Antibody mutations against a Paenimyroides lipocalin-like protein

A loop proline, lying against aromatic rings from both antibody chains, was the most distinctive residue of this site on a lipocalin-like domain-containing protein from Paenimyroides. The site also included another loop and a leucine-bearing patch of strands. All structures and outcomes here were predicted by a model, and none was verified by experiment.

Target sequence: MKKLLLLFAFISLISCTSEENFKRADISGEWKMTAYLGFVPELPQIEKGSVVWNIGATNISMTNNSEHAYVSQEGTFSYLWLNAETILINYPDFPGYYKVNLLDGKLRLTRTVQPGTPEVSDQPVLEFEK

Starting antibody Fv: VH: QVQLVQSGAEVKKPGSSVKVSCKASGYGVLTYYLHWVRQAPGQGLEWMGWILMVFGTAQYNEKFKGRVTITADKSTSTAYMELSSLRSEDTAVYYCARWEDNFLYWGQGTTVTVSS VL: DIQMTQSPSSLSASVGDRVTITCKASQNIKNGLAWYQQKPGKAPKSLISSANTLASGVPSRFSGSGSGTDFTLTISSLQPEDFATYFCQQYRTYVWTFGQGTKVEIK

Structure prediction before any mutation:
Amino acid sequence: MKKLLLLFAFISLISCTSEENFKRADISGEWKMTAYLGFVPELPQIEKGSVVWNIGATNISMTNNSEHAYVSQEGTFSYLWLNAETILINYPDFPGYYKVNLLDGKLRLTRTVQPGTPEVSDQPVLEFEK
Amino acid sequence: QVQLVQSGAEVKKPGSSVKVSCKASGYGVLTYYLHWVRQAPGQGLEWMGWILMVFGTAQYNEKFKGRVTITADKSTSTAYMELSSLRSEDTAVYYCARWEDNFLYWGQGTTVTVSS
Amino acid sequence: DIQMTQSPSSLSASVGDRVTITCKASQNIKNGLAWYQQKPGKAPKSLISSANTLASGVPSRFSGSGSGTDFTLTISSLQPEDFATYFCQQYRTYVWTFGQGTKVEIK
């Protein structure tokens, strides 16, 4: 009797956490780039605060005051979630498909491709913190 | 499996415009790129542009700038390519194409003939 | 733009022959290369993506190899239905470019 009751309570807790694990990460706010992990001759040094993304509900405002134009676009772009893990940013010249990972206050955006498109190697990873 | 169904053949006079449609069936097209490619008789394939249908954002081959417009109707999953100020050298088969399951799928093609 | 150069522009071969077509990119495209077969009056048909991955239903006599700038399409034993024009295409960028094509004709 007592062991069975503990098992039911444990199952209930697991069910609650499982439902929350399907929700989108809350990526809103001001994010400062800390790394750009791309296929370049040398990885860039990014001064904290030189590359800033302000992520709103439907838009991302991007500022790039770094020495490296390629690490970020500049301007304000619409975006949307494709699913619980992936966003699409509406850049004017190409799509911004990114897999989103938020862990311990670090935001990681892994550049990816349109679903059903062949993978191409050399997709950069962007890292941010608040 | 995706299918791309294009509008029928057109005969046009120089200086006019043509608008070709491409209806996608299968899974949603809101976040898919749709490309337009043409092929003049006896020639190779020439990329014209793409559209990201969910936003209506399009990019064009610089060769066609000012003459090509690519649009979409999300409610019908249909893309349109309009080419204006037609010339005889615009006589070609026009294809739409998109990626699916790691391969490019092509519409059946639309023949556009520009003649006096 | 990334230029794609195919070689040869045409070739004549007999049924049973081994056929090799090359495609050279003007810059490194990694594995972002596809091959297409086109018969007269038809849309192109996908053969290979990612340089070496065969599409479903494509016979195993077709193979692709290469990475970076130099790519090869091989037909190990040419069949009557393989007489067609073949195109390479880079998709490493969102501005696509195609090779000029290689016409494979009956000898």

HC and LC mark heavy- and light-chain residues, numbered sequentially along each chain. Unmarked residues belong to the target. The template means the best design so far, initially the starting antibody.

1. HC p.Tyr33Glu + HC p.Asn102Tyr + LC p.Tyr91Phe + LC p.Tyr94Asn changed residues touching both loops. HC Tyr33 and LC Tyr94 had met Pro95, while the other two lay against Pro118. Computed binding fell sharply. No reliable pose emerged, so lost aromatic packing around Pro95 was only a possible cause.

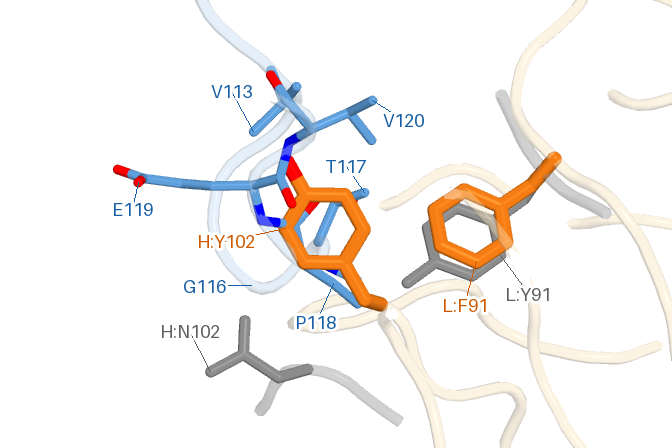
HC p.Asn102Tyr + LC p.Tyr91Phe overlaid on the template's pose near Gly116, Pro118 and Val120, with old side chains gray, new ones orange and target residues blue. These views use one predicted model apiece and draw its polar contacts as dashes; the text counts only contacts that most of the models share.

2. HC p.Phe55Trp enlarged a CDR-H2 ring that rested on Ser78, Tyr79, Leu80, Leu88 and Asn90. The design was predicted to bind better and became the template. Tryptophan kept those partners, and HC Thr31 now reached Leu80. The broader indole probably covered the strands' hydrophobic patch more fully.

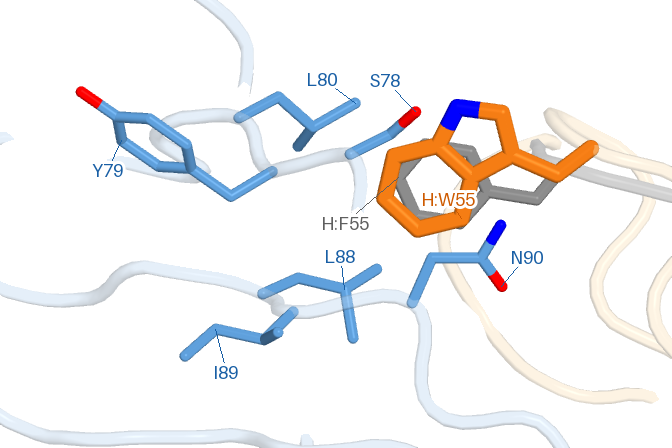
HC p.Phe55Trp beside Tyr79, Leu80 and Leu88.

3. HC p.Trp55Phe + HC p.Glu100Gly + LC p.Lys30Arg + LC p.Val95Ile altered, respectively, that ring, a residue grazing Gly116, a salt bridge partner of Asp122 and a residue without stable contact. Computed binding went down. LC Arg30 kept the bridge and reached Phe39, but HC Thr31 lost Leu80. Reverting to the smaller ring was the likeliest cause.

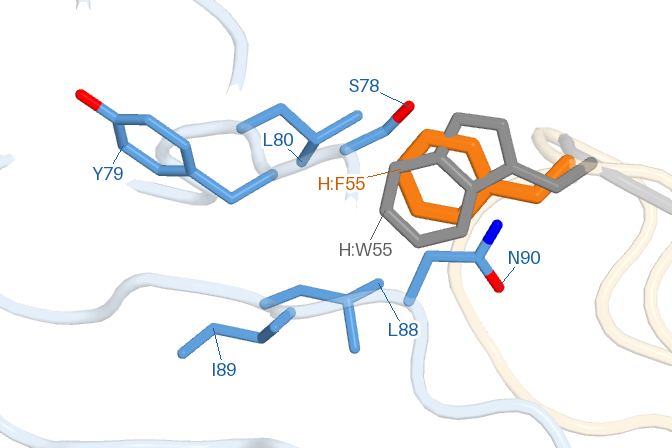
HC p.Trp55Phe beside Tyr79, Leu80 and Leu88.

4. HC p.Tyr32Leu + HC p.Trp50Leu + HC p.Trp55Phe + HC p.Phe103Ser shrank aromatics that had touched Gln114, Asp93, the strands and, faintly, Gly116. This was a far poorer predicted binder. It could not be placed with confidence, perhaps because so much packing surface was removed together.

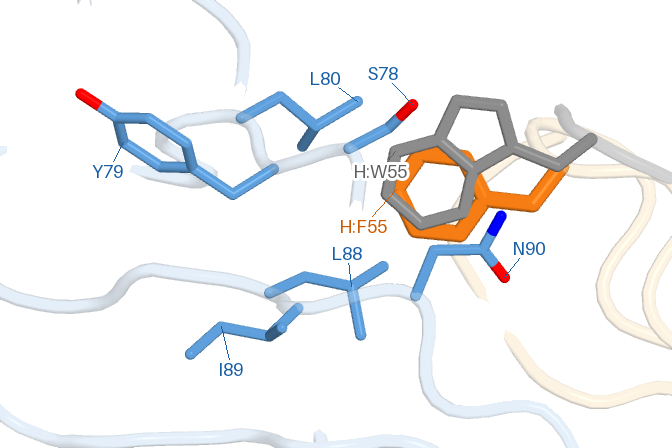
HC p.Trp55Phe overlaid on the template's pose near Leu80 and Leu88.

5. HC p.Tyr27Val + HC p.Leu52Ile + LC p.Tyr94Ser + LC p.Val95Tyr came next. HC Leu52 had touched Leu88, and LC Tyr94 had met Phe94 and Pro95, while the others lacked lasting contacts. The set was predicted to be beneficial and was carried forward. HC Ile52 added Pro95, LC Ser94 disengaged, and LC Tyr95 hydrogen-bonded to the Asp93 backbone. Hydrogen bonds also appeared from HC Tyr33 to Pro95 and from HC Trp99 to Gln114. The loops may have seated better, though no single mutation could be credited.

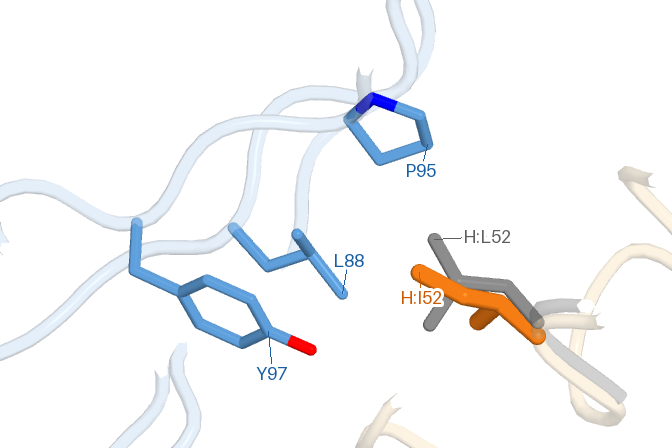
HC p.Leu52Ile with Leu88, Pro95 and Tyr97.

6. HC p.Trp50Val + HC p.Trp55Glu + HC p.Trp99Asn replaced tryptophans that covered Asp93 and Pro95, the strands, and Thr117 and Pro118. The combination was predicted to be severely deleterious and gave no dependable complex. Smaller or polar side chains presumably could not match the indoles against leucine and proline.

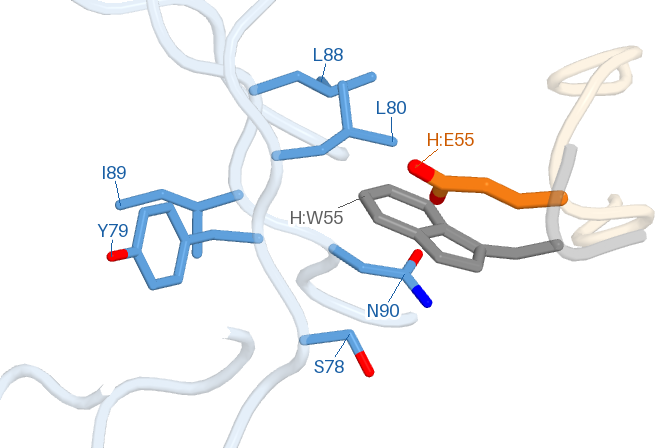
HC p.Trp55Glu overlaid on the template's pose near Leu80 and Leu88.

7. HC p.Glu100Gly + LC p.Lys30Arg + LC p.Arg92Tyr changed the glutamate grazing Gly116, the lysine on Phe39 and Asp122, and the arginine on Val120. Computed binding went up, making this the template. The partners stayed the same, although LC Arg30 made no salt bridge. Tyrosine may have suited the nonpolar Val120, or glycine may have relaxed CDR-H3, but the contacts did not settle it.

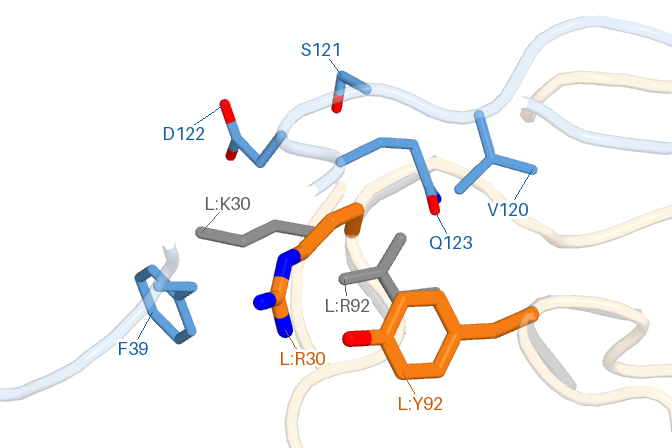
LC p.Lys30Arg + LC p.Arg92Tyr with Phe39, Val120 and Asp122.

8. HC p.Asn102Asp put a charge on a CDR-H3 residue that touched Pro118 and hydrogen-bonded to Gly116. It was predicted to be neutral, and the template stayed. Aspartate preserved these contacts, plausibly because it had a similar shape and the bond ran between backbones.

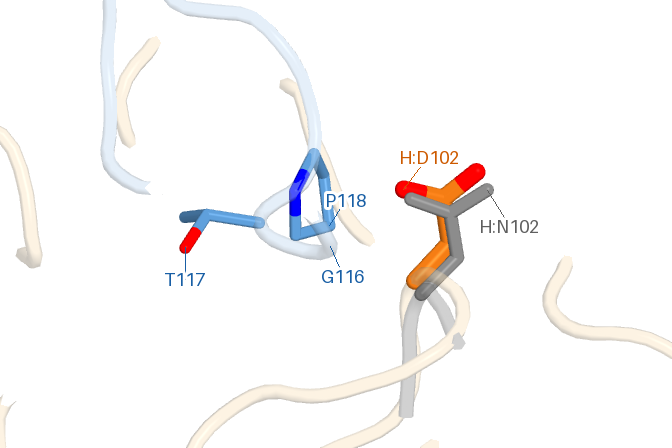
HC p.Asn102Asp beside Gly116 and Pro118.

9. HC p.Phe103Asn + LC p.Ser49Glu + LC p.Ser50Asn replaced a ring skimming Gly116, a framework serine against Pro118 and a serine bonded to the Glu119 backbone. The design was predicted to bind far worse. LC Asn50 met Pro118 instead of Glu119, LC Asn31 lost Val120 and Ser121, and LC Arg30 shifted from Asp122 to Val120. Larger replacements for the serines may have displaced this loop.

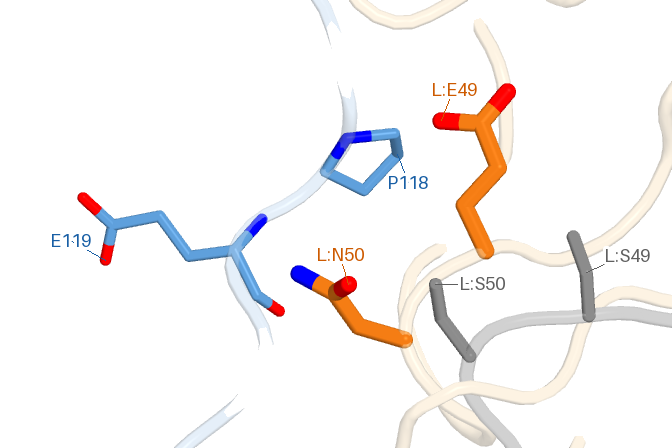
LC p.Ser49Glu + LC p.Ser50Asn beside Pro118 and Glu119.

10. LC p.Arg30Gln removed the charge from a CDR-L1 residue lying against Phe39 and Asp122. The mutation was predicted to be harmless but was not retained. Glutamine kept these neighbours, suggesting that positive charge was dispensable here.

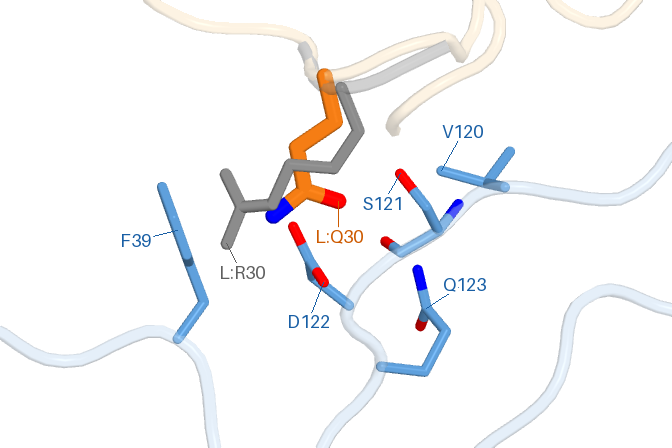
LC p.Arg30Gln with Phe39 and Asp122.

11. HC p.Tyr32Trp enlarged the CDR-H1 ring against Gln114 and Pro115. Computed binding dropped. The contacts were unchanged and offered no explanation, although the indole may have been an awkward fit.

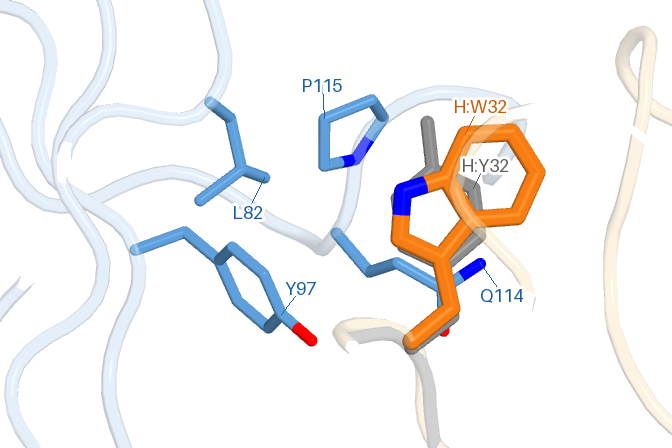
HC p.Tyr32Trp beside Gln114 and Pro115.

12. HC p.Ile52Met + HC p.Thr57Leu + LC p.Tyr92Asn altered the isoleucine on Leu88 and Pro95, the threonine bonded to Asn90 and the ring on Val120. A much poorer predicted binder resulted. HC Leu57 reached Pro95 but lost the hydrogen bond, LC Asn92 only brushed Val120, and HC Trp55 lost Ser78 and Tyr79. These losses apparently outweighed new bonds from LC Arg30 to the target backbone.

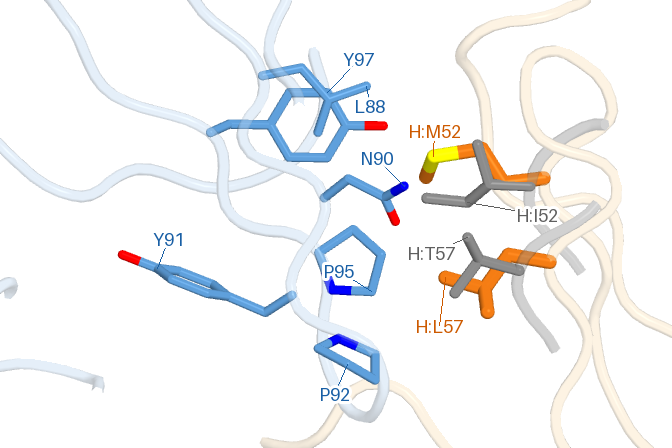
HC p.Ile52Met + HC p.Thr57Leu with Leu88, Asn90 and Pro95.

13. LC p.Asn28His changed a CDR-L1 residue with no persistent target contact. Computed binding was essentially unchanged, and the template was kept. Histidine found no stable partner either, which probably explained the tolerance.

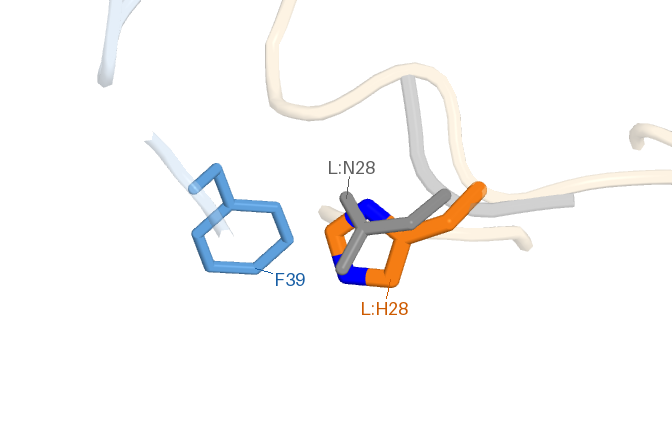
LC p.Asn28His shown with Phe39.

14. HC p.Thr31Ile + HC p.Phe103Tyr + LC p.Ile29Leu replaced a threonine that touched Leu80 and Leu82 and bonded through its backbone to Tyr97, plus residues grazing Gly116 and Val120. Together they were predicted to be very harmful. The contacts persisted, leaving the result unexplained, though packing within the antibody may have suffered.

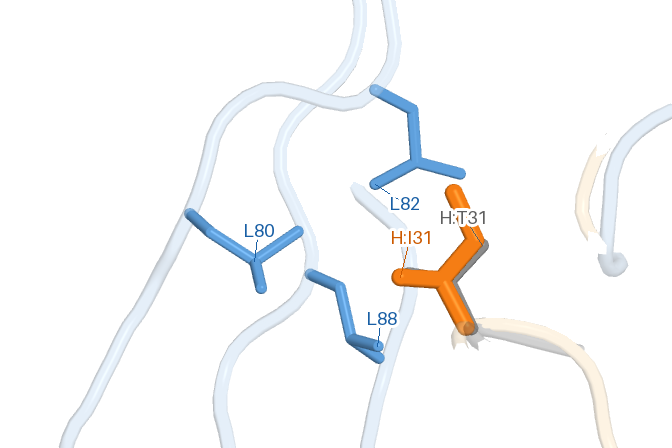
HC p.Thr31Ile beside Leu80, Leu82 and Leu88.

15. HC p.Asn102Gly + HC p.Phe103Leu + LC p.Tyr95Pro changed the CDR-H3 pair beside Gly116 and the tyrosine bonded to the Asp93 backbone. Computed binding fell steeply, with no trustworthy pose. Glycine may have loosened CDR-H3, while proline lacked the tyrosine hydroxyl and may have bent CDR-L3.

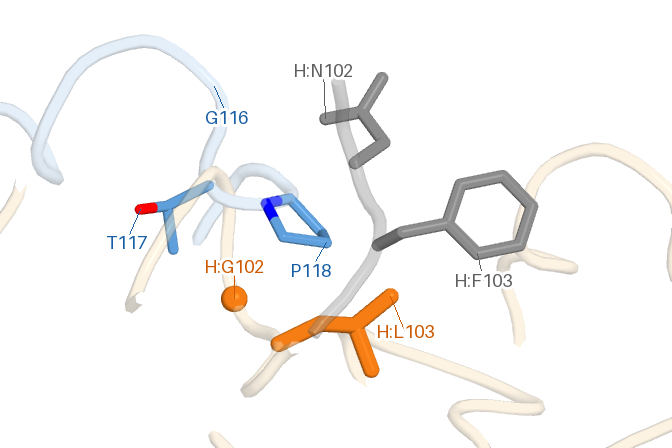
HC p.Asn102Gly + HC p.Phe103Leu overlaid on the template's pose near Gly116 and Pro118.

16. HC p.Thr57Tyr + LC p.Asn31Trp + LC p.Ser50Ile replaced small residues hydrogen-bonded to Asn90, Ser121 and Glu119, respectively. This design was predicted to bind much worse, and its placement was uncertain. The bulkier side chains probably crowded these close polar contacts.

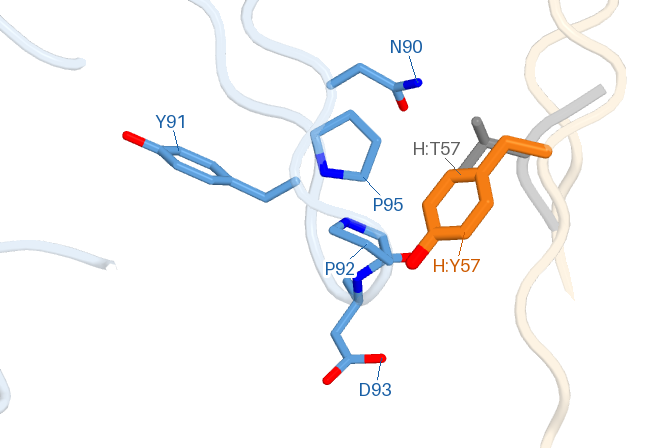
HC p.Thr57Tyr overlaid on the template's pose near Asn90 and Pro92.

17. HC p.Tyr32Arg + HC p.Tyr33Asp + LC p.Tyr91Phe altered tyrosines resting on Pro115, Pro95 and Pro118, respectively. The latter two also hydrogen-bonded to those prolines' backbones. The set was predicted to be strongly deleterious. Without a credible pose, lost rings and hydroxyls remained a plausible but unproven cause.

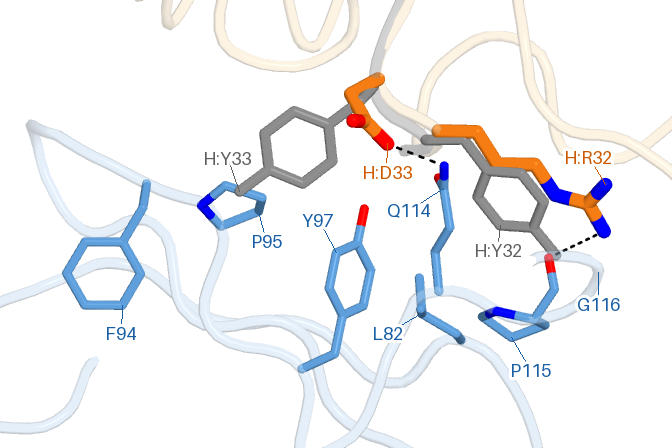
HC p.Tyr32Arg + HC p.Tyr33Asp with Pro95, Tyr97, Gln114 and Pro115.

Design 7 was the best overall and was predicted to bind far better than the start, with a confidently modelled interface. It carried HC p.Tyr27Val + HC p.Leu52Ile + HC p.Phe55Trp + HC p.Glu100Gly + LC p.Lys30Arg + LC p.Arg92Tyr + LC p.Tyr94Ser + LC p.Val95Tyr.

Final antibody Fv: VH: QVQLVQSGAEVKKPGSSVKVSCKASGVGVLTYYLHWVRQAPGQGLEWMGWIIMVWGTAQYNEKFKGRVTITADKSTSTAYMELSSLRSEDTAVYYCARWGDNFLYWGQGTTVTVSS VL: DIQMTQSPSSLSASVGDRVTITCKASQNIRNGLAWYQQKPGKAPKSLISSANTLASGVPSRFSGSGSGTDFTLTISSLQPEDFATYFCQQYYTSYWTFGQGTKVEIK

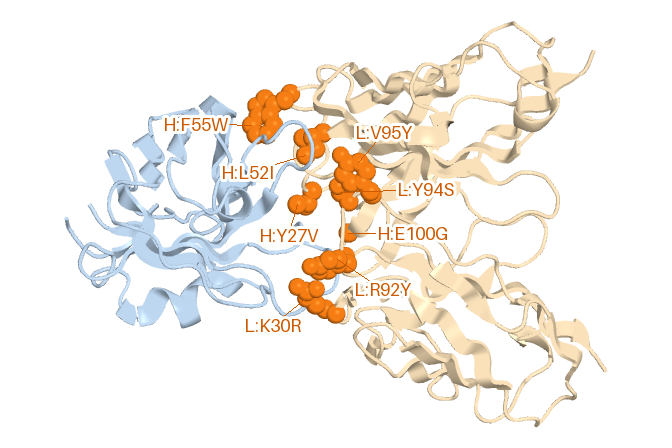
The final complex, with the target pale blue, the antibody pale orange and side chains differing from the start as orange spheres.

The predictions favored hydrophobic cover for the target's leucines and prolines. HC Trp55 over Leu80 and Leu88 was the only gain isolated to one mutation. The best design also placed HC Tyr33, HC Trp50 and HC Ile52 around Pro95, HC Trp99 and LC Tyr91 on Pro118, LC Tyr92 on Val120 and LC Tyr95 at Asp93. Beside Pro115, HC Tyr32 was preferred to tryptophan.

Around those rings, the predictions favored keeping small hydrogen-bonding residues, namely HC Thr57, LC Asn31 and LC Ser50, along with CDR-H3 backbone pairing to Gly116. A salt bridge to Asp122 appeared unnecessary. They argued against enlarging those small residues or exchanging the central aromatics for small or charged ones, although that evidence came from combined mutations. HC Phe103 also deserved caution: it scarcely met the target and was never changed alone, but every design replacing it was a far poorer predicted binder.